Mutating a minibinder against an FAD-binding oxidoreductase

The target was an FAD-binding oxidoreductase from Pseudomonadota, or possibly one domain of it.

Target sequence: MMMRILLAIGLAGFFVPSNANSLQKLAPFSTDGCSLFPNGTPEKPNLWLHCCKAHDLDYWQGGTRAQRLLSDLKLQQCVADTGQAEIAILMFNGVRVGGSPALPTPFRWGYGWPFSKKYGELTAIERYQIKQLFPAKYLVQ

Starting binder sequence: MELILYVLEEMAKRLDEKYGDNPDARRFKERIEKLVERIKKKDISESEIRKELIIVIAFFFIRYYLQ

Here is the predicted structure of the unmutated complex.
């Protein structure tokens, strides 16, 4: 009873009913390309690097489980479009296993946020942070 | 098939360069190297390669990040 009164006053701050996402800070975007995978073929060593960077932008932002699947499928399609359908399948399977937000890696789904953030719809506050920190050089028209 | 070998060999190299002091990364490198040998001997199907790579990746992440 008294704790509900304190929440109504809002001055204590100790029992803010908002989830941890309202307090989480997005880190600046960073990318290491395709991570453990090569960025292309011997003849074209950066052939699918752009696919990995686009995928990293999605992973940095995070979101729902369905959004991760869509991002991974976009990676597969992007790599396949370079003519490398077998590599695309390999990379897709790799990120399905290795990209889980449950793994504390620098390339996990939602890696721009603290590890405590898992799957979930991005809130308005989170989308605002993404917009503010979105790297201008990846805003391709 | 030769591009898949290149990719696997590059992964083994990157594991060694980034994580060469880690015993789990060395085990991953060894598992990738065994997979490369099976592919060269034509002792493995494409679906088996995908399955083995999923296993290798899963073992790497589980063991590397459980410290």
């Amino acid at each position: 009873m008294m704790m509900r009164i304190l929440l109504a006053i809002g001055l204590a701050g100790f029992f803010v009913p908002s989830n941890a996402n309202s307090l989480q800070k997005l880190a600046p975007f960073s990318t290491d390309g395709c991570s453990l995978f090569p960025n292309g073929t011997p003849e074209k060593p950066n052939l699918w690097l752009h696919c990995c960077k686009a995928h990293d932008l999605d992973y940095w932002q995070g979101g729902t489980r369905a959004q991760r699947l869509l991002s991974d499928l976009k990676l597969q399609q992007c790599v396949a479009d370079t003519g490398q359908a077998e590599i695309a399948i390999l990379m897709f399977n790799g990120v399905r296993v290795g990209g889980s937000p449950a793994l504390p890696t620098p390339f996990r789904w939602g890696y721009g946020w603290p590890f405590s953030k898992k799957y979930g719809e991005l809130t308005a506050i989170e989308r605002y942070q993404i917009k503010q920190l979105f790297p201008a050089k990846y805003l391709v028209q | 098939m030769e591009l898949i070998l290149y990719v696997l060999e590059e992964m083994a190299k990157r594991l060694d360069e980034k994580y060469g002091d880690n015993p789990d990364a060395r085990r991953f490198k060894e598992r990738i190297e065994k997979l490369v040998e099976r592919i060269k001997k034509k002792d493995i199907s494409e679906s088996e390669i995908r399955k083995e790579l999923i296993i290798v990746i899963a073992f790497f992440f589980i063991r590397y990040y459980l410290q």

All structures and binding outcomes here were predicted by computation, and none was measured.

1. We began with L3D, in the binder's first helix, where leucine lay against target T41, Q84 and I87. According to the structural model, the mutation greatly decreased binding. The variant could not be placed reliably on the target, perhaps because a short, negative side chain suited this partly hydrophobic patch poorly. The starting design remained the current lead.

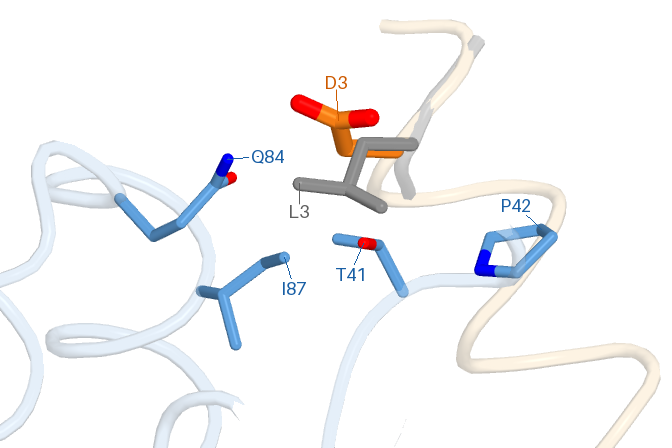
Binder mutation L3D, with the old side chain gray, the new one orange, and target T41, P42, Q84 and I87 blue. Only one of the repeated predictions is pictured each time, with dashes for its possible hydrogen bonds; only those that persist from model to model count as bonds in the text.

2. L53F and Y65F changed the binder's third helix, where L53 touched target L90 and Y65 touched target P104 and T105. The pair was a predicted improvement and became the current lead. F53 additionally reached target F37 and G94, and F65 added target L103. Broader hydrophobic packing probably helped, though neither mutation was tested alone.

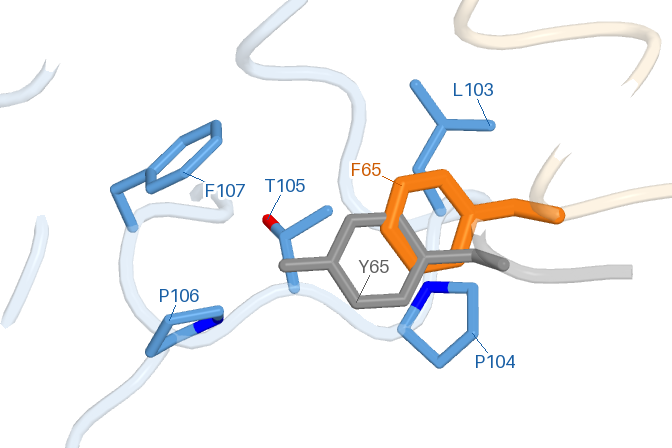
Y65F beside target L103, P104 and T105.

3. Next came L8R and R14G. Binder L8 only grazed target L90, whereas R14 hydrogen-bonded to the backbone of target S35 and F37 and rested against L36 and F37. For this variant, predicted affinity fell sharply. No dependable binding arrangement emerged. Glycine removed the arginine's bonding groups and may have loosened the helix, but the new charge at position 8 could also have hurt.

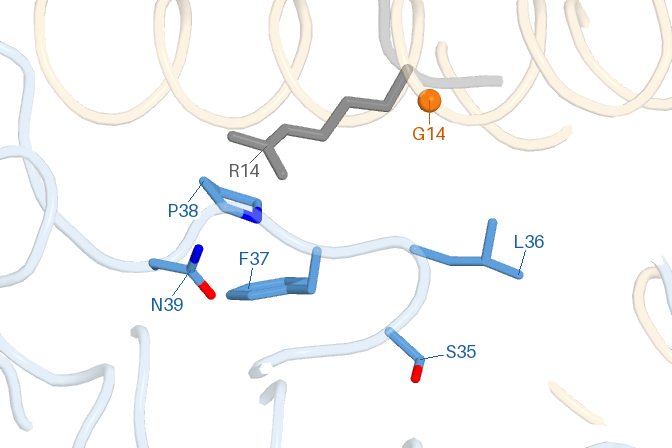
R14G beside the target loop from S35 to N39.

4. F61Y added a hydroxyl to a binder ring that contacted target G98, L103 and F107. In the model, binding was essentially unaffected, and the current lead stood. Tyrosine kept G98 and F107 but lost L103, while binder M11 picked up target L36. The hydroxyl apparently offered no net benefit.

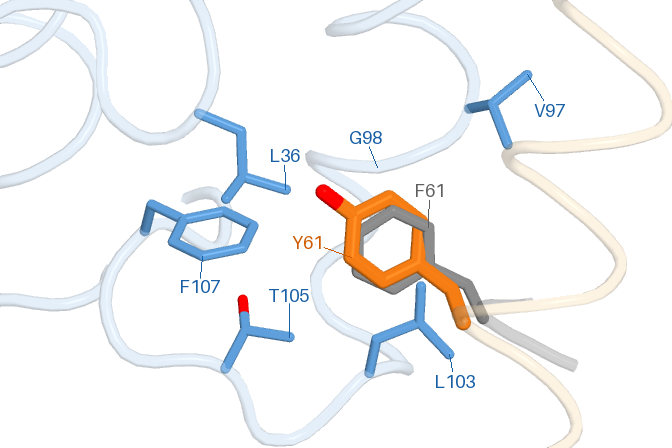
F61Y among target G98, L103 and F107.

5. R50K and F53M replaced a binder arginine touching target I89 and a ring touching target F37, L90 and G94. The computed result was a regression from the current lead. K50 made no lasting contact, and M53 retained only L90, so thinner packing against the target helix was a likely cause.

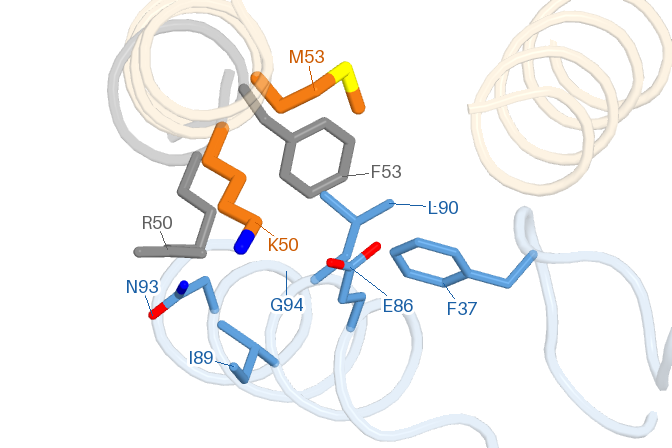
F53M and R50K facing target F37, I89, L90 and G94.

6. L3R, R14K and F61V came together. Binder L3 had touched target T41, Q84 and I87, R14 the target's S35–F37 stretch, and F61 target G98, L103 and F107. Predicted affinity stayed about level, and the variant was not kept. R3 lost Q84 but formed a salt bridge with target E43, K14 preserved the backbone hydrogen bonds, and V61 lost G98. Gains elsewhere, on target L36 and V97, may have helped offset the losses.

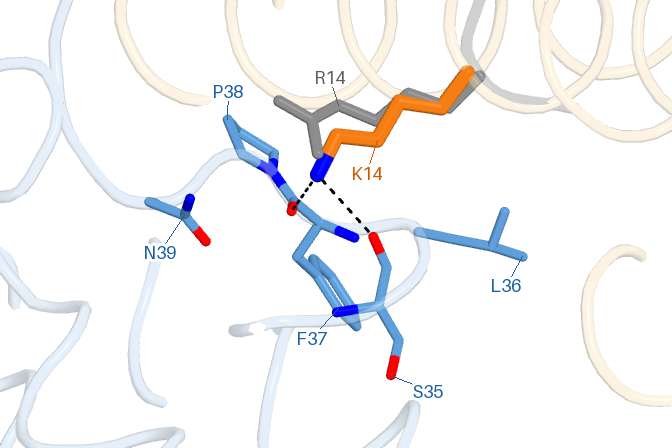
R14K beside target S35, L36 and F37.

7. E46F replaced a binder glutamate that sat against target E86, another negative residue. The model indicated increased binding, and this variant became the current lead. F46 still touched E86 and also reached target I89 and L90. The mutation plausibly did two jobs, removing charge repulsion and covering hydrophobic surface.

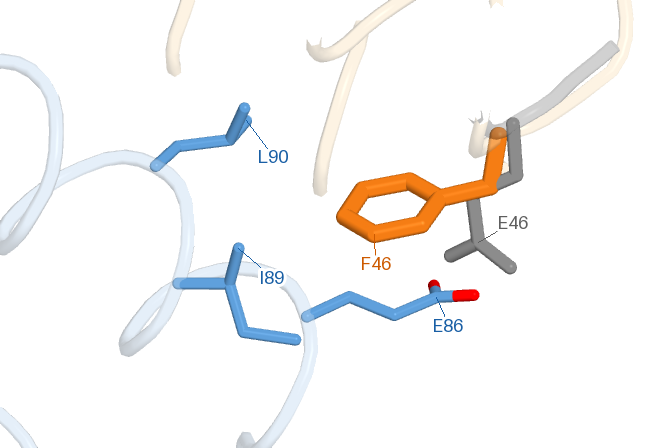
E46F facing target E86, I89 and L90.

8. F46M and R50H altered that same phenylalanine and a binder arginine now touching target I89 and N93. The prediction showed no real change from the current lead, which was retained. M46 touched only target E86, but H50 covered E86, I89 and L90, and binder V7 also reached L90. These contacts may have replaced those of the lost ring.

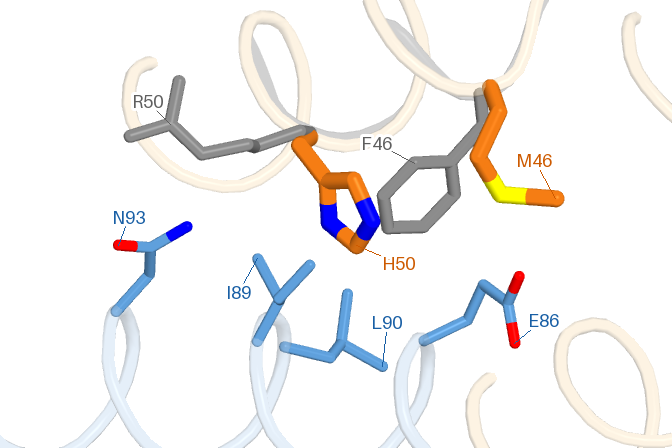
R50H and F46M facing target E86, I89, L90 and N93.

9. E10H and I54V changed binder residues resting on target P38 and N93, respectively. Expected affinity held roughly steady, and neither was adopted. Both contacts survived, H10 added target F37, and binder M11 added target L36. However, binder R14 lost F37 and V7 lost target W48, suggesting an even trade.

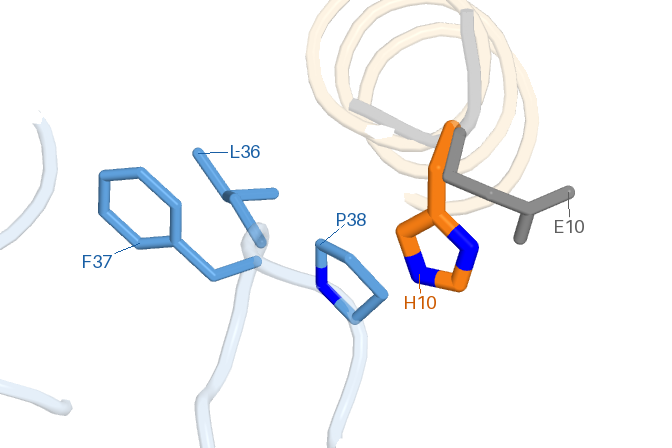
E10H beside target L36, F37 and P38.

10. Y6S and K18L replaced a binder ring lying across target P38, T41 and P42 and a lysine salt-bridged to target D32. According to the model, binding decreased. S6 reached only P42, and L18 merely brushed target L36. The lost packing, the lost charge pair or both could have been responsible.

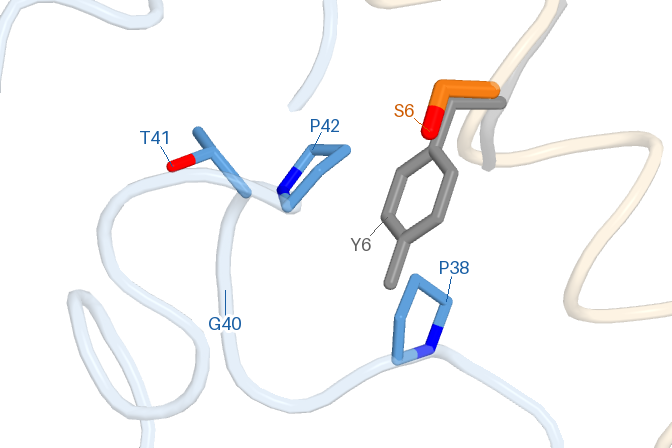
Y6S beside target P38, T41 and P42.

11. M11I put a branched side chain where the binder's methionine touched target F37. Computed binding was on a par with the current lead, so methionine stayed. Isoleucine also touched F37, while contact with target W48 passed from binder V7 to L3. Either hydrophobic residue seemed adequate.

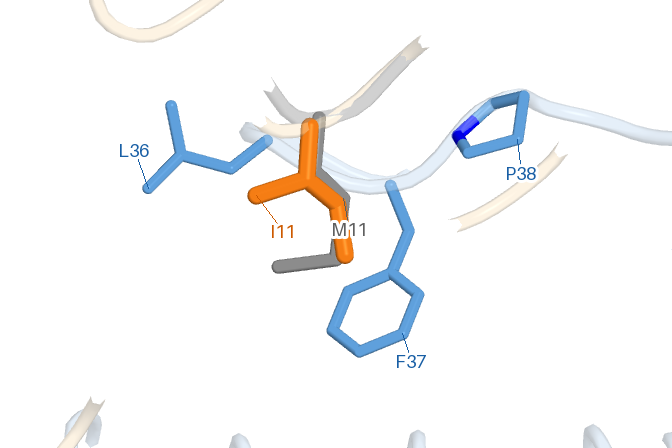
M11I near target L36, F37 and P38.

12. Y6G, F53Y and F61L changed three binder aromatics. Y6 had covered target P38, T41 and P42, F53 target F37 and L90, and F61 target G98, L103, T105 and F107. Predicted affinity dropped steeply. Y53 kept its partners and L61 lost only T105, but G6 scarcely reached P42. Binder L3 also lost target Q84 and I87, and R14 its bond to target S35. This suggested that glycine had unsettled the first helix, though its effect was not isolated.

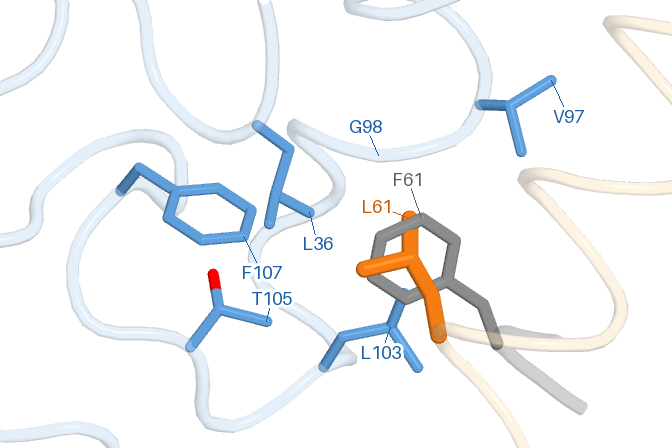
F61L among target G98, L103, T105 and F107.

13. R14E and F53T replaced the binder arginine holding target S35 through P38 and the ring on target F37 and L90. Modelled binding decreased greatly. E14 bonded to and touched only target L36, T53 hardly met L90, and binder K18 lost its salt bridge to target D32. Charge reversal and reduced hydrophobic bulk probably outweighed new packing elsewhere.

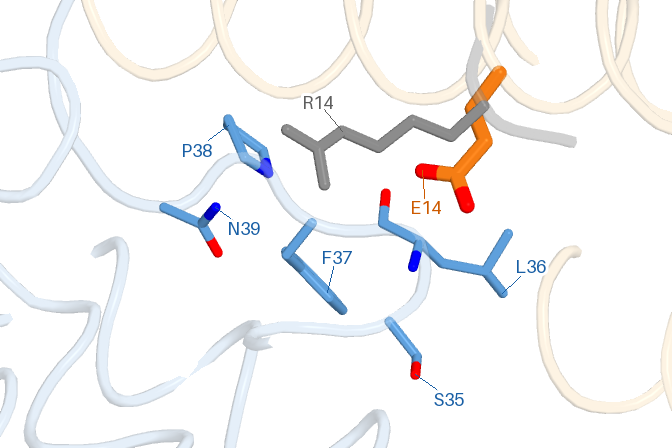
R14E beside the target loop from S35 to N39.

14. E10N, F46N and I57Q introduced amides where the binder touched target P38, the E86/I89/L90 patch and V97, respectively. This was a large predicted regression from the current lead. N10 kept P38, Q57 hydrogen-bonded to the backbone of target G94, and binder R50 salt-bridged to E86, but N46 all but left the surface. The new polar interactions apparently could not repay the lost hydrophobic packing.

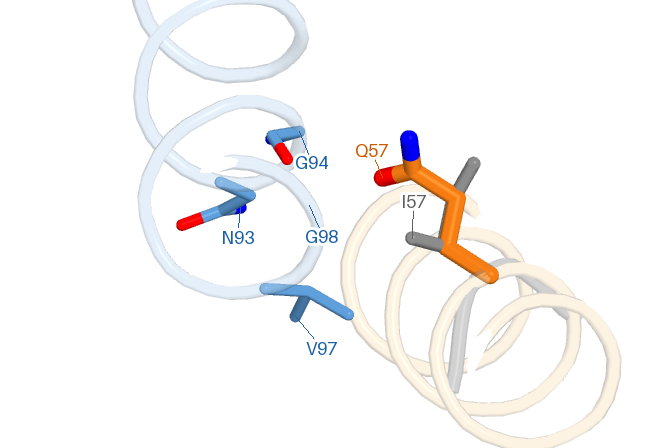
I57Q facing target G94 and V97.

15. L15I and I62T changed a binder leucine touching target L36 and an isoleucine with no consistent target partner. Predicted affinity rose, and both mutations entered the current lead. I15 still touched L36 and T62 still lacked a partner, so the contacts did not explain the gain.

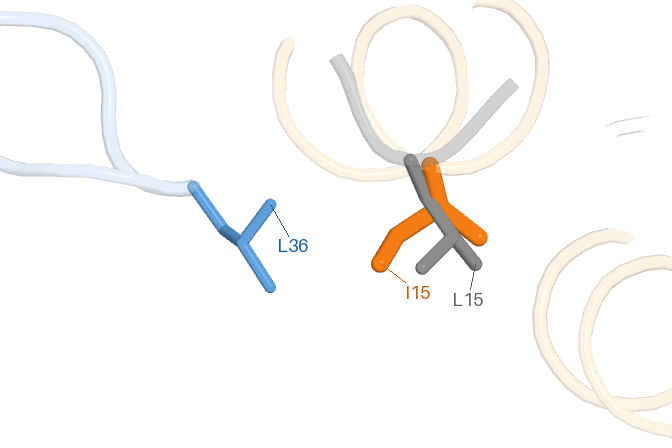
L15I beside target L36.

16. K18R replaced a binder lysine that by now only skimmed target D32, S35 and L36. The model left binding about the same, and lysine stayed. Arginine formed a salt bridge with D32 and leaned on L36. Competition from water may have made that charge pair worth little.

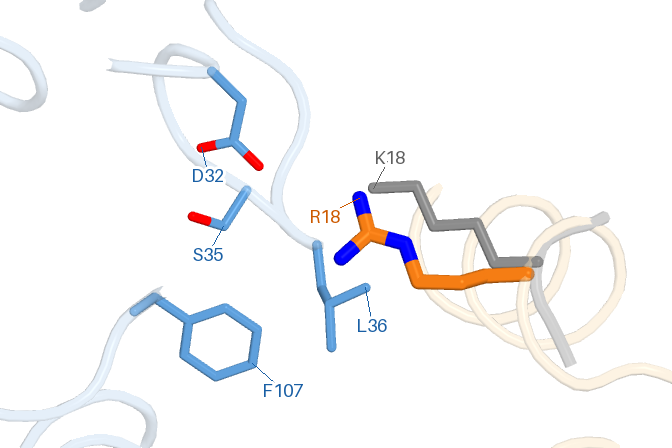
K18R near target D32, S35 and L36.

17. L3R, M11L and I54Y followed. Binder L3 had touched target T41, W48, Q84 and I87, M11 target F37, and I54 target N93. The variant was predicted to roughly match the current lead and was set aside. R3 kept T41 and traded its other contacts for a salt bridge to target E43. L11 added target L36 and Y54 added target V97, while binder R14 lost its bond to target S35. Gains and losses seemingly cancelled.

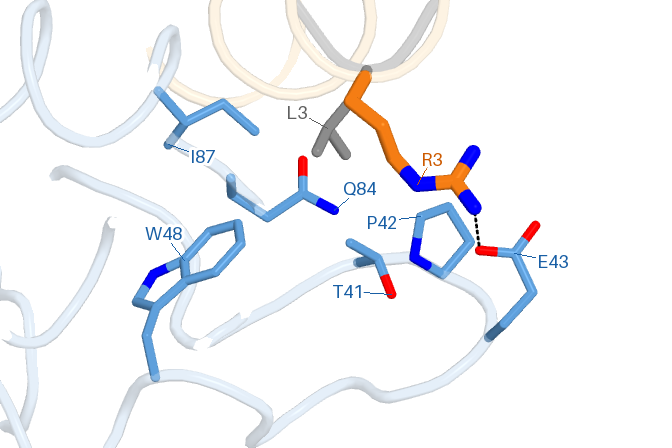
L3R among target T41, E43, W48, Q84 and I87.

18. L5A, M11I and I57L changed a binder leucine without a regular target contact, the methionine on target F37 and an isoleucine on target V97. Predicted affinity rose, and all three were kept. A5 stayed off the target, I11 kept F37, and L57 added target G94. Binder R50 gained target L90, while R14 lost its packing against F37. Since M11I alone had been neutral, a better fit at 57 or alanine's helical preference was the likelier explanation.

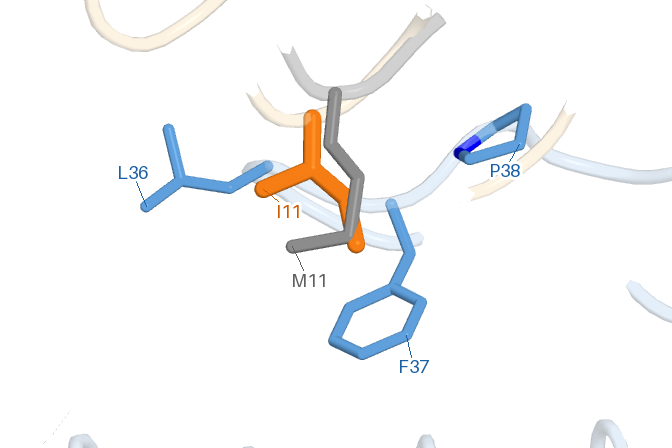
M11I beside target L36, F37 and P38.

That variant was the best overall, with far better predicted binding than the start. It carried L5A, M11I, L15I, E46F, L53F, I57L, I62T and Y65F.

Final binder sequence: MELIAYVLEEIAKRIDEKYGDNPDARRFKERIEKLVERIKKKDISFSEIRKEFIIVLAFFFTRYFLQ

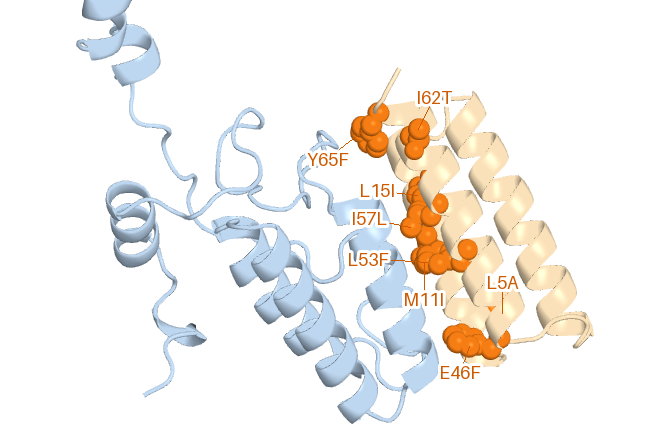
The final complex, with the target pale blue, the binder pale orange and side chains that differ from the start as orange spheres.

The predictions favored a largely hydrophobic face spread across two binder helices. On the third helix, the clearest preference was phenylalanine over glutamate at 46, against target E86, I89 and L90. Combined mutations also supported F53 on target F37 and L90, L57 on target G94 and V97, and F65 on the target's L103–T105 loop. Binder position 61 tolerated tyrosine and, in combination, valine.

On the first helix, the predictions favored keeping the Y6 ring over target P38, T41 and P42, aliphatic residues at 7, 11 and 15 against target L36–P38, and a long, positive side chain at 14 to hydrogen-bond to that loop's backbone. Position 3 accepted leucine or, alongside other mutations, arginine.

They disfavored acidic residues at binder positions 3 and 46, and variants that put glycine or glutamate at 14, shrank Y6, or placed small polar residues at 46 or 53. No variant that added a salt bridge improved predicted binding, whereas most gains came with broader hydrophobic contact.